Q: The target is a PqqD family protein from Paenibacillus: MKIARSEETATTSLSEECIVLDINNGEYFGLEGALMELWLELETGTREFDQILSKWKSEFDQSEAELTDILQNAIQELWAKNLVKVDAS

The starting binder is a nanobody: EVQLVESGGGLVQPGGSLTLSCAASGFTFDNYSDAWYRQAPGKKRELVAGIKQNGSPLYMDSVKGRFTISRDNAKNSVYLQMNSLRAEDTAVYYCARLERGGSASGRVEYSWGQGTLVTVSS

The predicted pose of the binder on its target:
């Protein structure tokens, strides 16, 4: 599974959240916690699910099963907002 | 407030098929998506598949190619076609509706159905 930021967004990073603007429709999204962590992972381009999961396993004390669930839900929530593309190429 | 009712669960042999249905009723904000989750005994609930209002699907890698999510907006219903079932697919399956809580916040609100049991056993 490959995940990338949708085009036409602008990001403002704060200490505990990111504010993401969808340039095309003018909507704002406040991303915190796992949503913010996933959004930041995508800053440098397309990432594979397993690459993100492997990095999170090294950074957080949660089990692989817990991190897998958190990552899956974060992907779905950003995807539902049209902020990320999944398997687009 | 939305109410979600799942149906179609049952006992099936490995390699078999089932279709789950989720009927939604009541009030929903305009901007939402739907999903199927499952919870196996002793495990946390996990995402299986998601679907946007326009029918665009998302699949977790564990079910991709075996499961198909679909929706019928006229019936306010979401479906999960499960093929090539395996013992590891045994779980209670939950339908969820993910709503943006009617404000400009990025917060997602979840509504859950009661669940339907799927048992894959030889």

A: Every structure and every effect on binding discussed here is computed rather than measured.

Q: The binder's Lys52, in CDR2, lies against the target's Trp79 and hydrogen-bonds to its backbone and to target Asn82. Binder Tyr59 only grazes target Met1. Would K52A/Y59R give me a better binder?

A: No, a far worse one is predicted, with no reliable placement on the target. Alanine cannot make lysine's side-chain hydrogen bonds, a plausible cause, though this variant cannot separate the two swaps. The starting design remains the reference, the best so far.

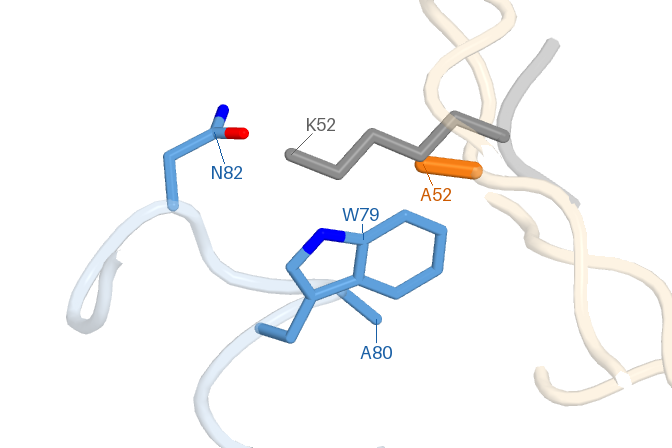
K52A overlaid on the reference pose, with the old side chain gray, the new one orange, and target Trp79, Ala80 and Asn82 blue. These views use one predicted model apiece and draw its polar contacts as dashes; only those that persist from model to model count as bonds in the text.

Q: Ser56 in CDR2 just brushes target Trp79. What would you expect S56E to do to binding?

A: Probably strengthen it. In the model, Glu56 rests against Trp79, so its longer side chain may cover part of the ring that serine hardly reaches. S56E is carried into the reference.

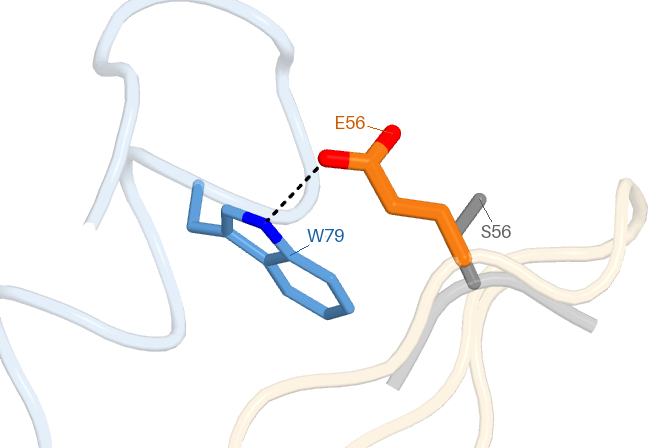
S56E beside target Trp79.

Q: Gly106 in CDR3 lightly touches target Phe29, Gly30 and Lys81. How would G106L affect complex formation?

A: It is predicted to be disfavoured, so the swap is dropped. Leu106 lies against target Tyr28 and Phe29, with a backbone hydrogen bond to Lys81. Those contacts don't explain the loss, though the bulky side chain may be awkward for the loop to accommodate.

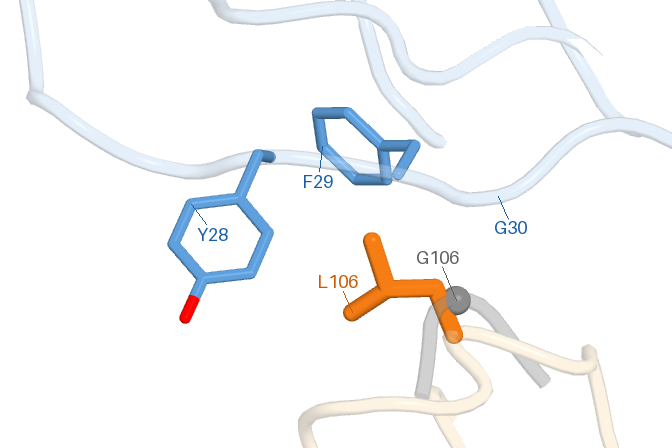
G106L with target Tyr28, Phe29 and Gly30.

Q: Does Y59M, at the CDR2 tyrosine that grazes target Met1, make the binder stick better?

A: Yes, predicted binding improves, and Y59M joins S56E in the reference. Met59 also only grazes Met1, and binder Tyr110 loses its packing against target Glu77, so the contacts offer no clear reason for the gain.

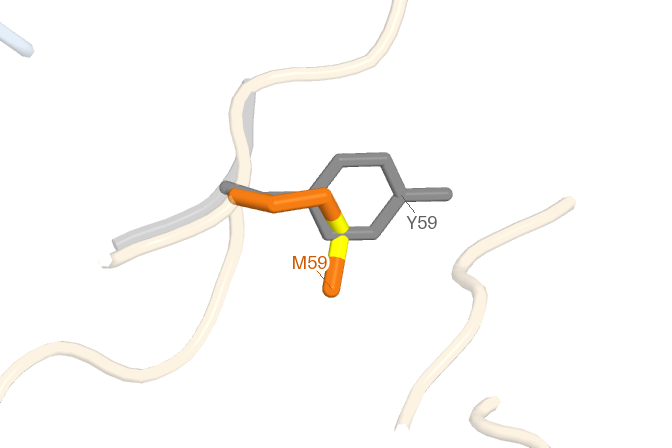
Y59M, with no target residue close enough to draw.

Q: Gly50 in CDR2 skims target Gln76 and Trp79, while Tyr110 in CDR3 hydrogen-bonds to target Glu77. Would you expect G50Q/Y110H to destabilise the complex?

A: Yes, severe destabilisation is predicted, and neither swap is kept. No convincing bound arrangement emerges. Glutamine may crowd a space that suits glycine, or the shorter histidine may fail to reach Glu77; either or both could be responsible.

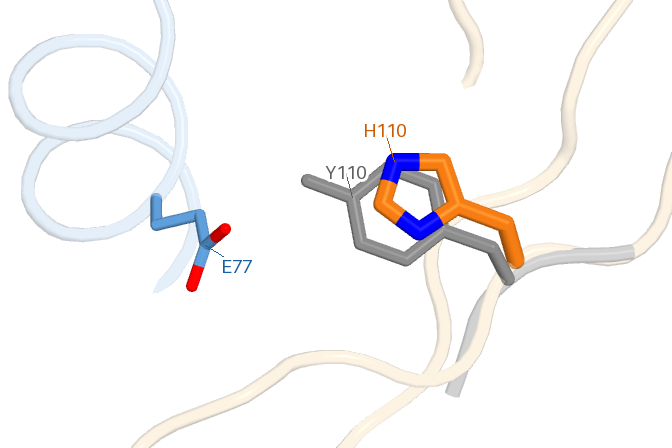
Y110H overlaid on the reference pose, with target Glu77.

Q: Gly101 in CDR3 has no consistent contact with the target. Is G101I favourable or unfavourable for binding?

A: Neither; it looks neutral in the prediction, and the reference stands. Ile101 finds no lasting partner either, which may be why it changes little, although binder Tyr110 regains its packing against target Glu77.

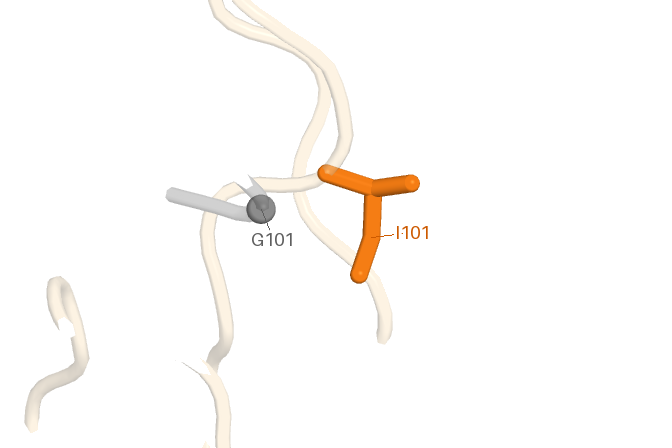
G101I, with no target residue near enough to show.

Q: Binder Lys52 hydrogen-bonds to target Trp79 and Asn82, and Ala104 in CDR3 brushes target Tyr28 and Phe29. Would ordering K52L/A104L give me a better binder than I have now?

A: No, a much worse one is expected, so both swaps are discarded. The model cannot place this variant with confidence. Leucine offers hydrocarbon bulk without lysine's amino group, which could account for the loss, but A104L may contribute too.

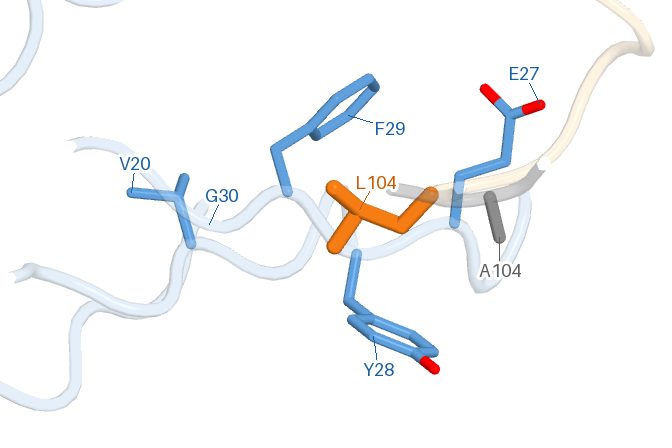
A104L overlaid on the reference pose, with target Val20, Glu27, Tyr28, Phe29 and Gly30.

Q: In CDR3, Gly101 has no regular partner, while the Gly106 backbone hydrogen-bonds to target Lys81 in the current reference. What should G101I/G106T do to binding strength?

A: It is predicted to strengthen it greatly, and both swaps enter the reference. Ile101 now sits against target Ala80 and makes a backbone hydrogen bond to Lys81, while Thr106 meets target Gly30. Binder Ser103 also settles against target Glu27 and Tyr28, though binder Asp61 comes near the like-charged target Asp87.

Since G101I alone looks neutral, the gain appears to need Thr106, by itself or in partnership with Ile101. Replacing flexible glycines with beta-branched residues may hold CDR3 in a shape that fits this surface.

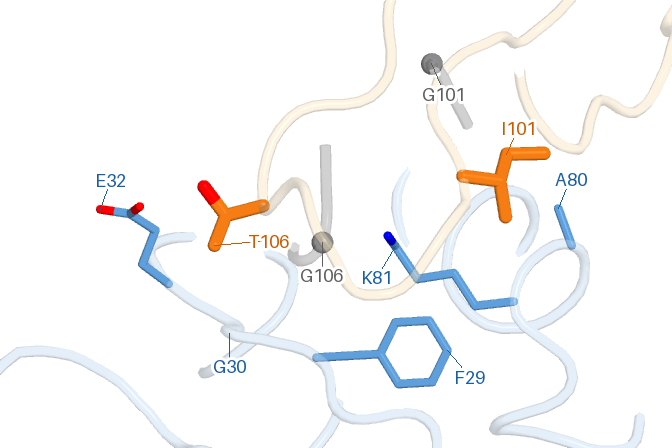
G101I/G106T with target Phe29, Gly30, Glu32, Ala80 and Lys81.

Q: K52V replaces the CDR2 lysine that bonds to target Trp79 and Asn82. What do you predict for complex formation?

A: It is predicted to be strongly disfavoured, and Lys52 stays. No dependable binding mode is found. Valine is short and nonpolar, so the likely cost is both lysine's reach along Trp79 and its hydrogen bonds.

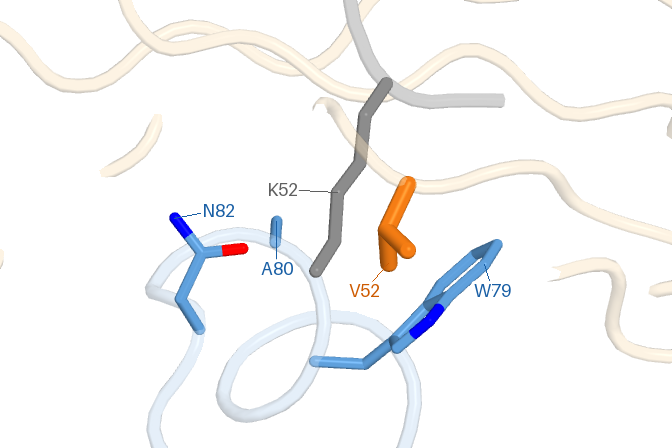
K52V with target Trp79, Ala80 and Asn82.

Q: Does K52L alone, at that same contact with target Trp79 and Asn82, make the binder stick better?

A: No, it makes predicted binding far worse and is set aside. The binder again lacks a trustworthy position, this time without A104L. With alanine, valine and leucine variants all faring badly, the site seems to need lysine's hydrogen-bonding tip, which hydrocarbon cannot replace.

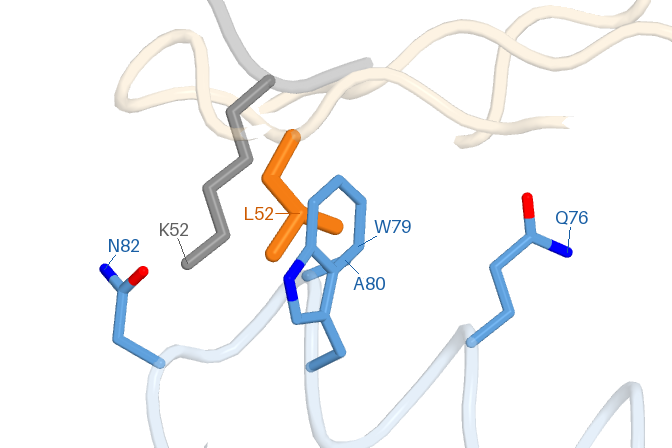
K52L overlaid on the reference pose, with target Gln76, Trp79, Ala80 and Asn82.

Q: Leu98 in CDR3 rests on target Gln76. Would L98N destabilise the complex?

A: Yes, the modelled complex is greatly destabilised, so Leu98 is retained. Asn98 holds no steady contact. Binder Ile101 also loses its packing on target Ala80, and binder Ser103 leaves target Glu27 and Tyr28. Binder Arg100 instead forms a salt bridge with Glu27 and touches target Phe29. Leucine may both cover Gln76 and support the loop's shape in a way the polar asparagine cannot.

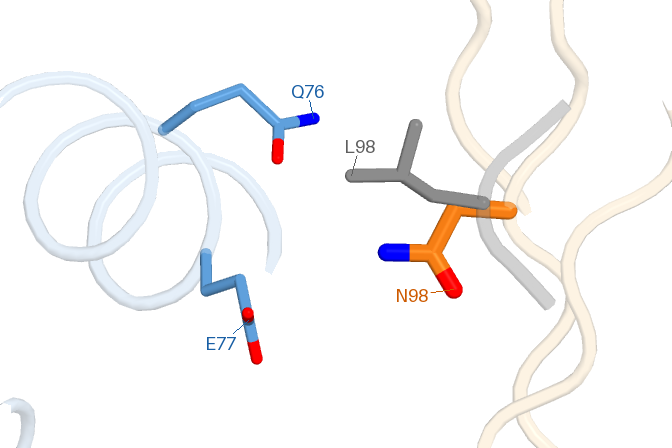
L98N with target Gln76 and Glu77.

Q: Leu58 in CDR2 nestles among target Gln76, Trp79 and Val86. Is L58Y favourable or unfavourable?

A: Highly unfavourable in the prediction, leaving the reference unchanged. There is no well-defined complex to inspect, but tyrosine's rigid ring and hydroxyl may be too large and polar for this mostly hydrophobic spot.

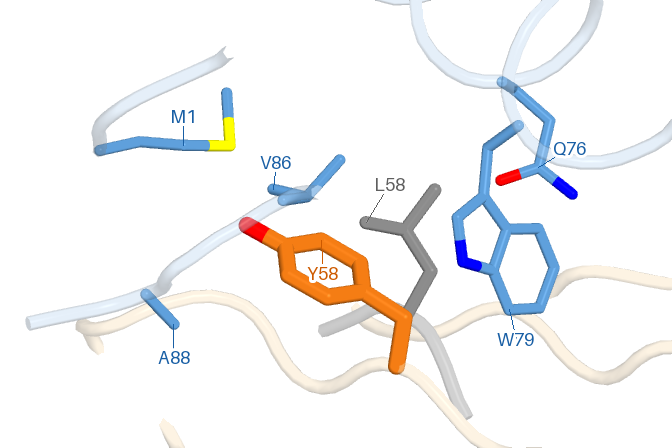
L58Y with target Met1, Gln76, Trp79, Val86 and Ala88.

Q: Would L58V, a smaller side chain where leucine meets target Gln76, Trp79 and Val86, give me a better binder?

A: No, the prediction is a far worse binder, and it is not kept. Its placement is uncertain. Valine remains hydrophobic but is shorter and branches nearer the backbone, so it probably cannot span the same patch.

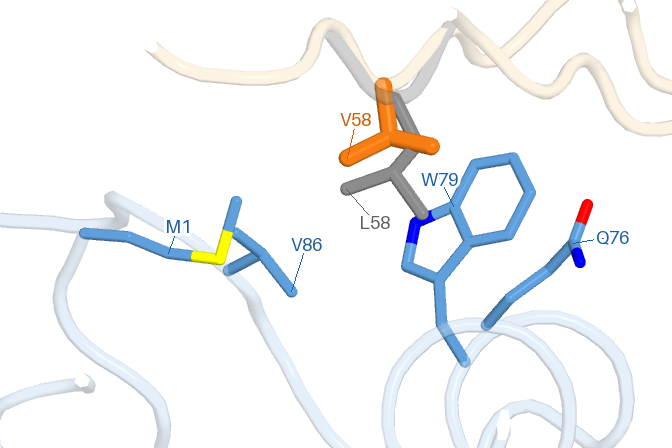
L58V overlaid on the reference pose, with target Met1, Gln76, Trp79 and Val86.

Q: What would L58P, facing those same target residues, do to the strength of binding?

A: It is expected to weaken it sharply, so the reference holds. The model settles on no clear docking arrangement. Proline lacks leucine's reach and a backbone NH, so it may both lose the packing and distort the binder locally.

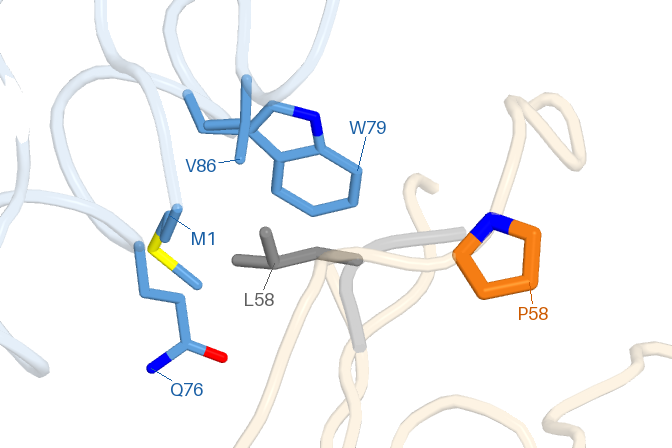
L58P overlaid on the reference pose, with target Met1, Gln76, Trp79 and Val86.

Q: Pro57 in CDR2 grazes target Trp79, next to where binder Leu58 meets target Gln76, Trp79 and Val86. How would P57T/L58F affect complex formation?

A: It is predicted to be heavily disfavoured, and neither swap is adopted. Thr57 still only grazes Trp79, while Phe58 keeps leucine's partners and adds target Met1.

Elsewhere, binder Tyr37 loses its hydrogen bond to target Gln76, binder Leu47 its packing on that residue, and binder Lys44 its salt bridge to target Glu66. New contacts link binder Leu47, Lys64 and Arg100 to target Gln72, Ala88 and Glu27, respectively. The larger ring may shift the framework out of position, although Thr57 could share the blame.

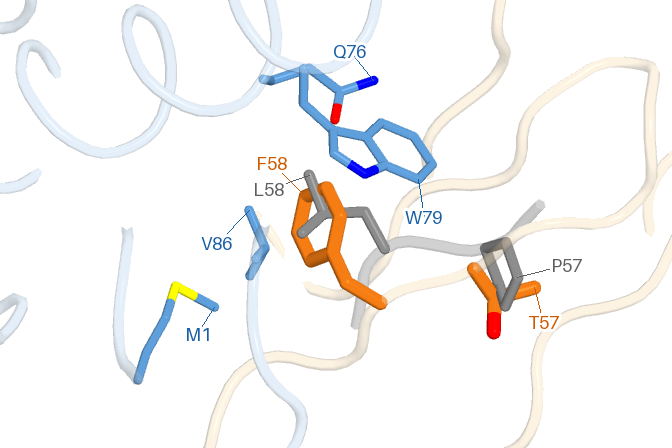
P57T/L58F with target Met1, Gln76, Trp79 and Val86.

Q: Binder Pro57 brushes target Trp79, and binder Ile101 lies on target Ala80 with a backbone hydrogen bond to Lys81. Does P57I/I101Y make the binder stick better?

A: No, computed binding is far worse, and the reference is kept. Ile57 hardly touches Trp79. Tyr101 leans on Lys81 but loses the hydrogen bond and the Ala80 contact. Binder Ser103 comes away from target Glu27 and Tyr28, and binder Leu47 from target Gln72. Tyrosine may displace CDR3, or losing proline may loosen CDR2; the effects cannot be separated.

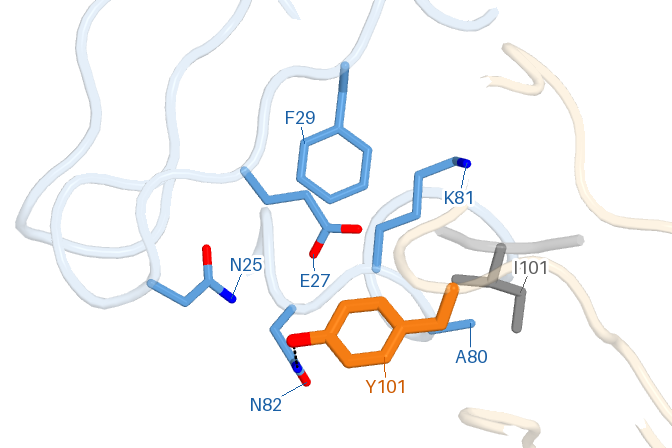
I101Y with target Asn25, Glu27, Phe29, Ala80, Lys81 and Asn82.

Q: Which design comes out best overall?

A: The one carrying S56E/Y59M/G101I/G106T, predicted to bind far better than the start, with a confidently modelled interface: EVQLVESGGGLVQPGGSLTLSCAASGFTFDNYSDAWYRQAPGKKRELVAGIKQNGEPLMMDSVKGRFTISRDNAKNSVYLQMNSLRAEDTAVYYCARLERIGSASTRVEYSWGQGTLVTVSS

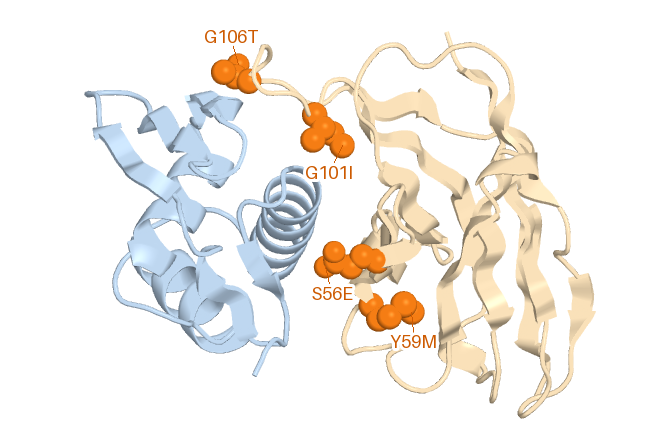
The whole final complex, with the target pale blue, the binder pale orange, and side chains that differ from the start as orange spheres.

Q: What does this target want from a binder?

A: The predictions favour a CDR2 fitted closely around target Trp79. That means lysine at binder position 52 to bond with the Trp79 backbone and target Asn82, leucine at 58 against target Gln76, Trp79 and Val86, and glutamate at 56, which both touches and hydrogen-bonds to Trp79 in the final model. Methionine is preferred to tyrosine at 59, for unclear reasons.

In CDR3, they favour Leu98 on target Gln76, and the Ile101 and Thr106 pair against target Ala80, Lys81 and Gly30. Binder Val108 and Tyr110 meet target Glu77. The framework adds hydrogen bonds from Tyr37, packing from Leu47 and Met60, and salt bridges from Lys44 and Lys64, though no variant tests these individually.

The predictions argue against nonpolar replacements for binder Lys52, shorter or aromatic residues at 58, asparagine at 98 and leucine at 106. The pairs G50Q/Y110H and P57I/I101Y are also disfavoured. Extra contact from a larger side chain does not by itself improve predicted binding; fit with the rest of the interface appears to matter more.